# Designing a minibinder for a DUF1871 protein

The target is a DUF1871 domain-containing protein from Pelosinus sp. IPA-1.

Target sequence: MNSIKLIINEWDPIDLLLHAPEDEYAFEIKEIKKLLNDNINLENLSEGIYEIFKLNFGDIFKKSKSDCILIAEKILFINK

Starting binder: PKEKVFNQLKEVYEIMAKDLKNVSDATIERGEKLKQKLKDLLDDDASPEERQMVHMVAVVLRDIYEAKNQ

Co-folded model of the target and the binder:
Amino acid sequence: MNSIKLIINEWDPIDLLLHAPEDEYAFEIKEIKKLLNDNINLENLSEGIYEIFKLNFGDIFKKSKSDCILIAEKILFINK
Amino acid sequence: PKEKVFNQLKEVYEIMAKDLKNVSDATIERGEKLKQKLKDLLDDDASPEERQMVHMVAVVLRDIYEAKNQ
């Protein structure tokens, strides 16, 4: 199941993938997958995505919580 | 072994971050190899500090590539 990987890599929120390997966001993707194991709702998933990227990238992460809602919607749609 | 790789990567990061336009190709390659080596050694128990080191190196490499393309 790499649909989450495709969503995150297409999003490329740090703008790394022009030069970095396609597994560059593997830590973040793994943590997102852990969140999905607990019947997570949209609000908690979007906040989880925001916090994961903010923790791992700090001030370099410039996407808003609203941007993370859009990504969470995509992830929940494909992760039934 | 991951502590040794982490310290080697931190040392290379500091060299790369010092002057983005003057980082040699050899140093870039070493940074990329050590980053991937540390990623391969880390697992679900990776600390925030370890993840941050990997990510700091990824970002400085991006910045180096951007500086060299201008």

Every structure and binding effect described here is a computed prediction, not a measurement.

## Helix 3 and the preceding loop

Problem: The binder's Gln52 hydrogen-bonds to the target's Leu55 backbone, His55 touches target Phe27, Asn56 and Phe57 and hydrogen-bonds to Glu28, and Tyr65 rests on target His19. Can a design with p.Gln52Arg, p.His55Asn and p.Tyr65Arg out-bind the starting sequence?

Solution: No, it is predicted to fall short. No reliable complex emerges, so no single mutation can be blamed. The start remains the parent sequence, which only an improved design replaces.

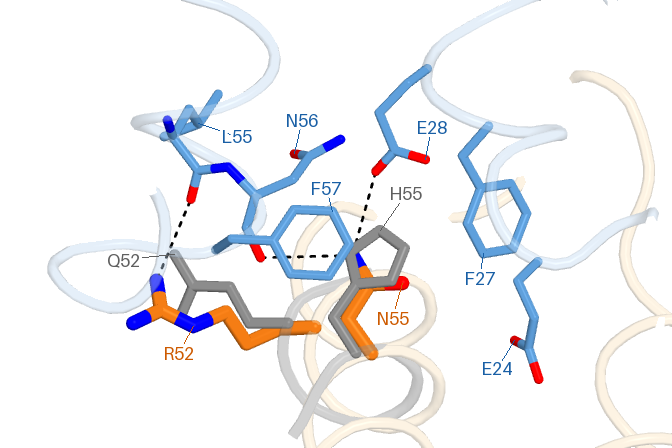
Mutations p.His55Asn and p.Gln52Arg near target Glu28, Leu55 and Phe57, with old side chains gray, new ones orange and target residues blue. The close-ups each come from a single predicted structure, whose polar contacts are dashed; the text follows the consensus of the predictions, so the two can differ.

Problem: Binder Pro48 grazes target Leu55. Does p.Pro48Ala hurt binding?

Solution: No, predicted binding is essentially unchanged. Alanine makes no lasting contact, and binder Gln52 loses its hydrogen bond, suggesting that neither interaction is essential.

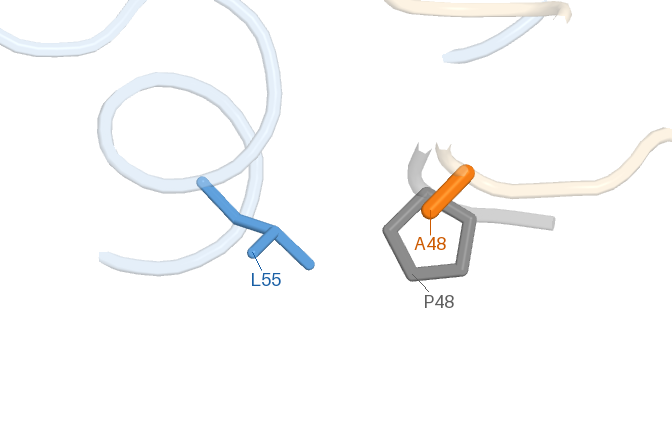
Mutation p.Pro48Ala near target Leu55.

Problem: Binder Asn69 has no consistent target partner. Is the p.Asn69Ala design a stronger binder?

Solution: No, it is predicted to bind about as well. Ala69 also finds no partner, and binder Ala58 loses touch with target Glu24 at little apparent cost.

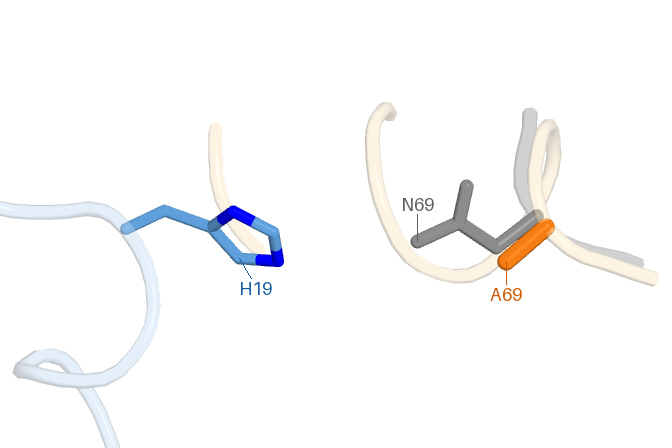
Mutation p.Asn69Ala with target His19.

Problem: Binder Asp44, in the loop, forms a salt bridge with target Lys30. Pro48 brushes target Leu55, and Ala58 lies against target Leu16 and Glu24. How do p.Asp44Ser, p.Pro48Thr and p.Ala58Val together change binding?

Solution: They erode predicted binding, leaving the binder's placement uncertain. A lost charge pair or crowding by the branched valine could be responsible.

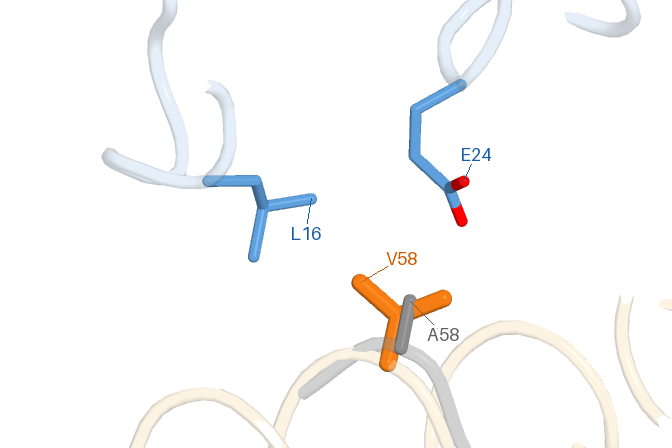
Mutation p.Ala58Val beside target Leu16 and Glu24.

Problem: Binder Arg62 hydrogen-bonds to the target's Ile14 backbone and leans on its Leu16, while Tyr65 meets target His19. What would you expect from p.Arg62Phe with p.Tyr65Trp?

Solution: Expect much weaker binding, with no dependable bound arrangement. Phenylalanine's side chain cannot donate arginine's hydrogen bond, though tryptophan's bulk may also matter.

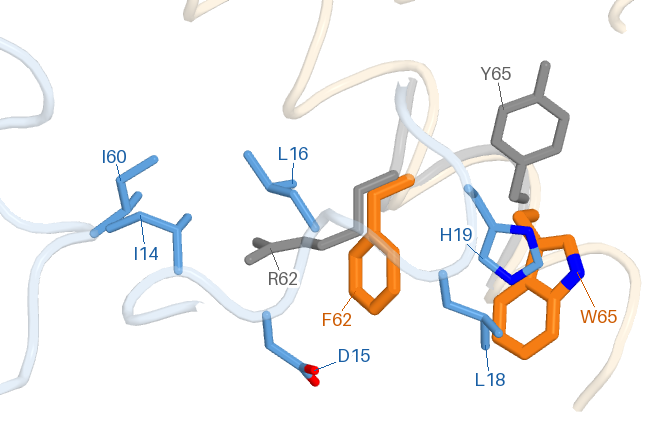
Mutations p.Arg62Phe and p.Tyr65Trp near target Ile14, Leu16 and His19.

## Around target Phe27 and Leu55

Problem: Binder Lys39, on helix 2, holds target Asp23 by a salt bridge and a backbone hydrogen bond. Binder Arg51 pairs with target Glu31 and touches Asn56, and both binder residues contact target Phe27. How would you characterise binding after p.Lys39Asn and p.Arg51Tyr?

Solution: Severely impaired, in a prediction that yields no trustworthy complex. Removing positive charges opposite an acidic surface is the likely cause, though the mutations' shares are unknown.

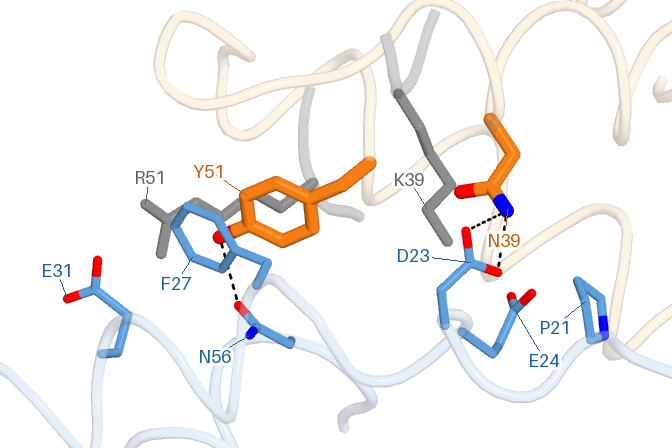
Mutations p.Arg51Tyr and p.Lys39Asn near target Asp23, Phe27 and Glu31.

Problem: Binder Gln52 hydrogen-bonds to the backbone of target Leu55. Can a design with only p.Gln52Arg out-bind the parent sequence?

Solution: No, the prediction is a tie. Arginine merely skims target Leu55 and Asn56. The first design's loss therefore probably involves its mutations at binder position 55 or 65.

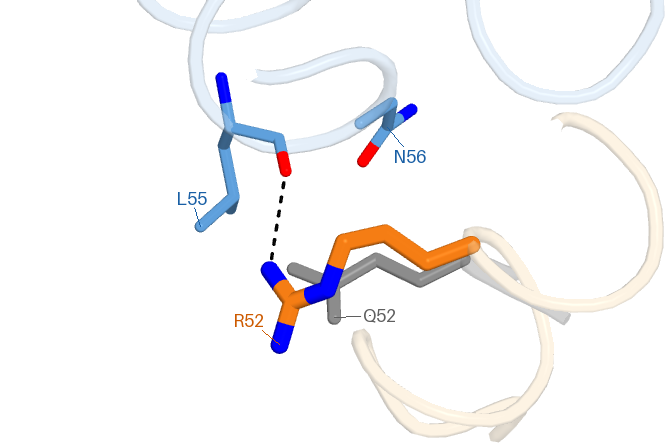
Mutation p.Gln52Arg beside target Leu55 and Asn56.

## Where helix 3 meets the target's loops

Problem: Binder Glu66 sits near target Asp15, and both are negative. Does p.Glu66Arg hurt binding?

Solution: No, modelled binding is essentially unchanged, although arginine forms a salt bridge with Asp15. Perhaps water screens the charges here.

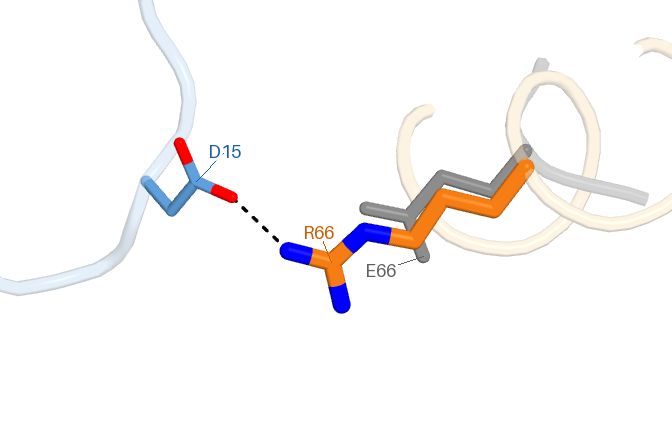
Mutation p.Glu66Arg beside target Asp15.

Problem: Binder Ala58 nestles against target Leu16 and Glu24. Is the p.Ala58Met design a stronger binder?

Solution: No, it is predicted to be weaker and cannot be placed reliably. There is probably room for only a small side chain, which also fits the earlier valine design.

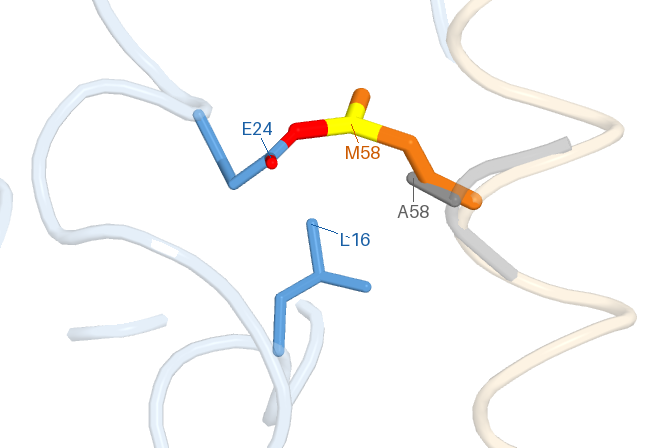
Mutation p.Ala58Met near target Leu16 and Glu24.

Problem: Binder Val59 contacts target Ile60. How does p.Val59Asp change binding?

Solution: It sharply erodes predicted binding, and no convincing complex remains. Pressing a carboxylate against a hydrophobic surface likely strips its water without compensation.

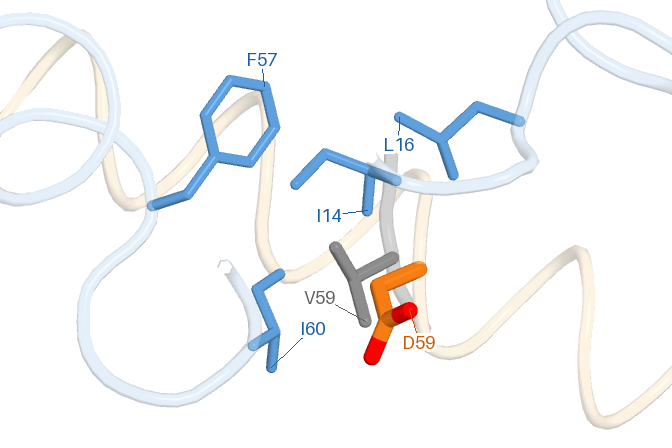
Mutation p.Val59Asp near target Ile14, Leu16, Phe57 and Ile60.

Problem: Binder Tyr65 lies against target His19. What would you expect from p.Tyr65Phe?

Solution: Expect roughly unchanged binding. Phenylalanine keeps the contact, so the hydroxyl seems dispensable. The parent sequence is still the starting one.

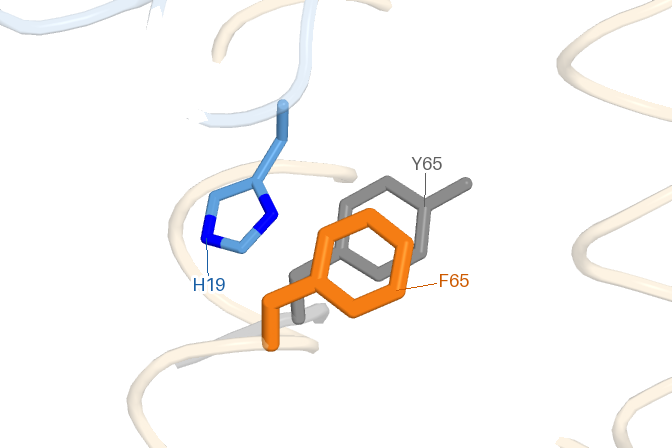
Mutation p.Tyr65Phe beside target His19.

## Helix 1 and the Phe27 patch

Problem: Binder Phe6, on helix 1, makes no persistent target contact. How would you characterise binding after p.Phe6Lys?

Solution: Improved, according to the prediction, and this becomes the parent sequence. Lys6 does not engage the target either, though binder Ala46 now reaches target Phe27. The effect may be indirect, and the contacts do not clearly explain it.

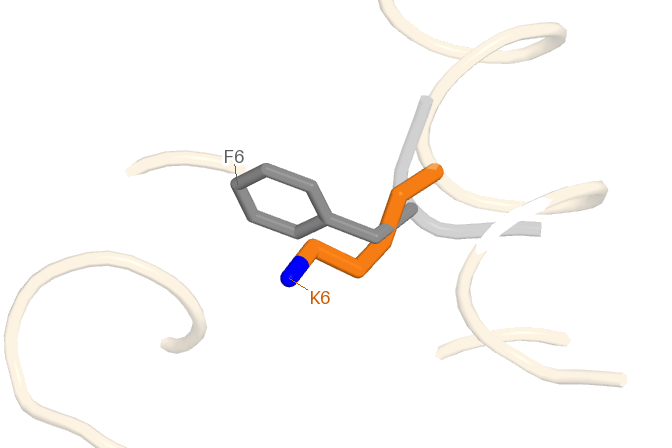
Mutation p.Phe6Lys, with no target residue near enough to draw.

Problem: In this parent sequence, Pro48 touches target Leu55. Arg51 contacts target Phe27 and Asn56 and pairs with Glu31, while Gln52 hydrogen-bonds to the target's Leu55 backbone and touches Asn56. Can a design with p.Pro48Ala, p.Arg51Lys and p.Gln52Arg out-bind it?

Solution: Yes, it is predicted to, and all three mutations carry forward. The new residues keep those partners, and Arg52 adds target Phe57. Binder Gln36, Asp43 and Ala46 lose interactions with target Asp23, Lys30 and Phe27, respectively. Since p.Pro48Ala and p.Gln52Arg each tie on the earlier parent sequence, the gain may come from Lys51 or from the combination.

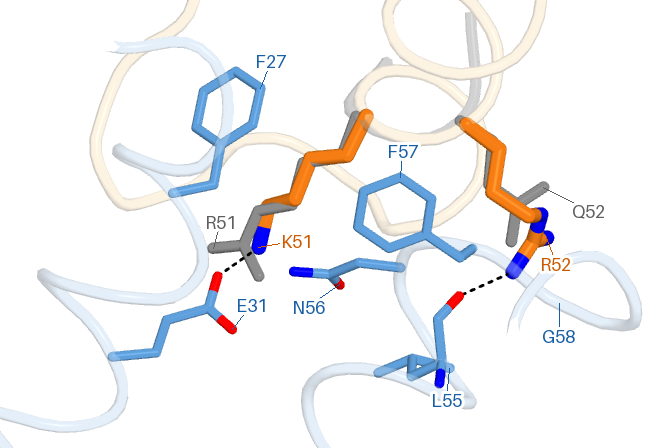
Mutations p.Arg51Lys and p.Gln52Arg near target Phe27, Glu31, Leu55, Asn56 and Phe57.

Problem: Binder Leu42, in the loop, rests on target Phe27. Does p.Leu42Thr hurt binding?

Solution: Yes, it hurts predicted binding. Threonine hardly reaches the ring, and binder Ala48 and Arg52 lose interactions with target Leu55. Binder Asp43 regains target Lys30 and Ala46 regains Phe27, but these apparently cannot replace leucine's larger hydrophobic surface.

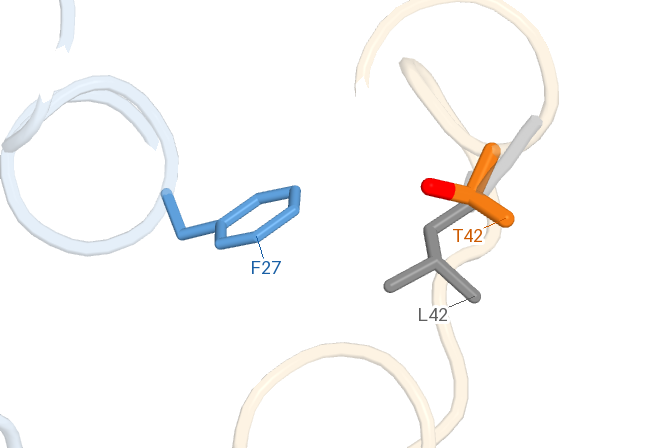
Mutation p.Leu42Thr beside target Phe27.

## Helix 2 and target Glu24

Problem: Binder Lys35 forms a salt bridge with target Glu24. Is the p.Lys35Asn design a stronger binder?

Solution: No, it is predicted to be far weaker. Asparagine finds no stable partner, while binder Lys39 picks up Glu24 and loses its hydrogen bond to the target's Asp23 backbone. Lys39 may be unable to cover both roles.

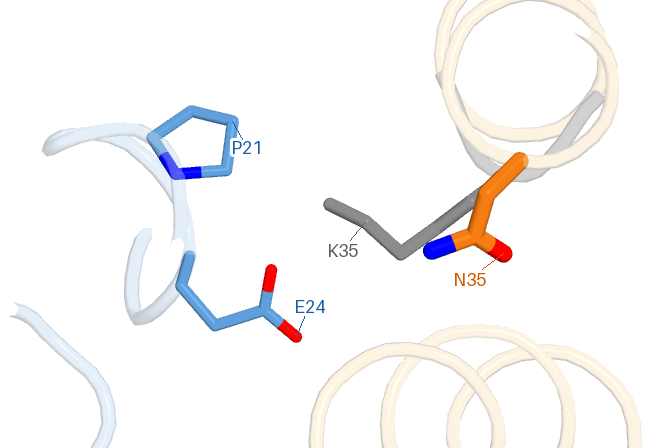
Mutation p.Lys35Asn near target Pro21 and Glu24.

Problem: Binder Pro1 has no regular target contact. Lys39 touches target Phe27 and holds Asp23 through both charge and backbone. How do p.Pro1Ser and p.Lys39Arg change binding?

Solution: They boost predicted binding, and both join the parent sequence. Arg39 hydrogen-bonds to the backbones of target Asp23 and Glu24, moves the salt bridge to Glu24 and keeps Phe27. Ser1 stays unengaged, so arginine's broad, donor-rich tip is the likelier cause, although it is not tested alone.

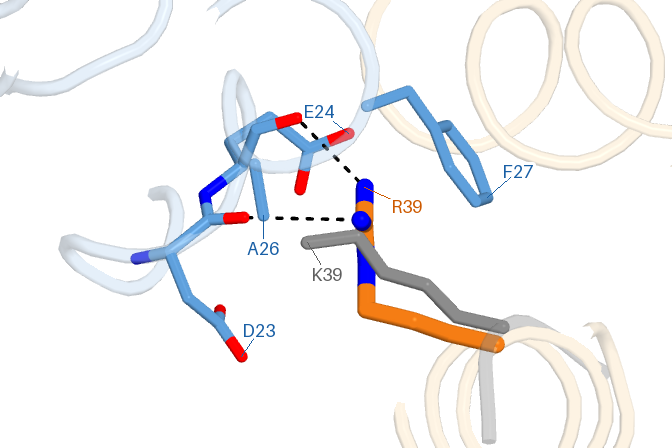
Mutation p.Lys39Arg near target Asp23, Glu24 and Phe27.

Problem: Binder Lys35 still pairs with target Glu24. What would you expect from p.Lys35Ala?

Solution: Expect stronger binding, probably, and the mutation is kept. Alanine gives up the salt bridge, but binder His55 now reaches target Glu24, and Val59 reaches target Leu16. With Arg39 holding both Glu24 and the backbone, Lys35 may be redundant. Alanine also suits a helix better than asparagine, so either context or side chain could explain the contrast with p.Lys35Asn.

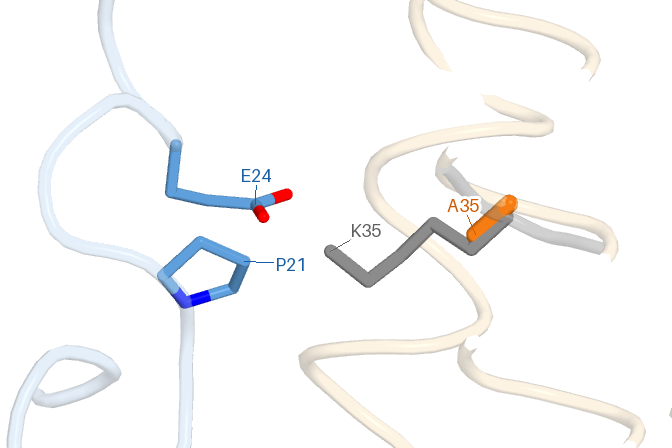
Mutation p.Lys35Ala near target Pro21 and Glu24.

## The first turns of helix 3

Problem: Binder Ala48 touches target Leu55. Lys51 pairs with target Glu31 and contacts Phe27 and Asn56, while Arg52 hydrogen-bonds to the target's Leu55 backbone and lies along Asn56 and Phe57. How would you characterise binding after p.Ala48Leu, p.Lys51Val and p.Arg52Gln?

Solution: Predicted binding is impaired, so the parent sequence stands. Leu48 keeps its contact, but Val51 lacks the salt bridge and Gln52 retains only the hydrogen bond. Binder His55 trades target Asn56 for Phe27. Lost charge and packing plausibly contribute, though no mutation is isolated.

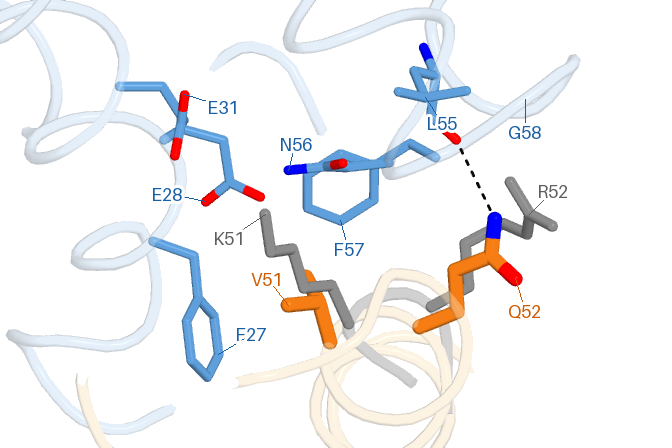
Mutations p.Lys51Val and p.Arg52Gln near target Phe27, Glu31, Leu55, Asn56 and Phe57.

## The whole interface

The best design carries p.Pro1Ser, p.Phe6Lys, p.Lys35Ala, p.Lys39Arg, p.Pro48Ala, p.Arg51Lys and p.Gln52Arg. It is predicted to bind far better than the start, through a confidently modelled interface.

Final binder: SKEKVKNQLKEVYEIMAKDLKNVSDATIERGEKLAQKLRDLLDDDASAEEKRMVHMVAVVLRDIYEAKNQ

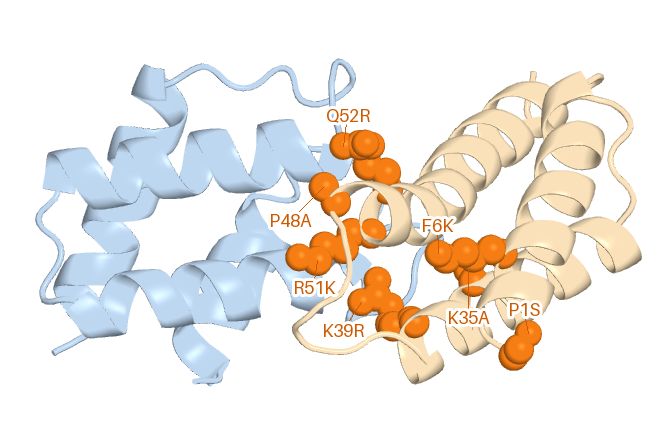
The final complex, with the target pale blue, the binder pale orange and side chains that differ from the start as orange spheres.

What, then, does this target want? The predictions favor hydrophobic cover for its Phe27, supplied by binder Leu42 and Val54, with complementary charges around it: Arg39 for target Glu24, Lys51 for target Glu31 and Asp44 for target Lys30.

Along helix 3, they favor a small residue at 58 and a hydrophobic one at 59, facing target Leu16 and Ile60. The preferred design also has Arg52 and Arg62 bonding to the target's backbone, His55 bonding to target Glu24 and Glu28, and an aromatic ring at 65 against target His19, though their individual importance is less certain. Off the contact surface, Lys6 is favored, as is Ala35 with Arg39 present.

The predictions argue against bulk at binder position 58, a negative charge at 59, a short polar residue at 42, and stripping positive charge from 35, 39 or 51 unless a neighbor can take over without giving up its own contacts.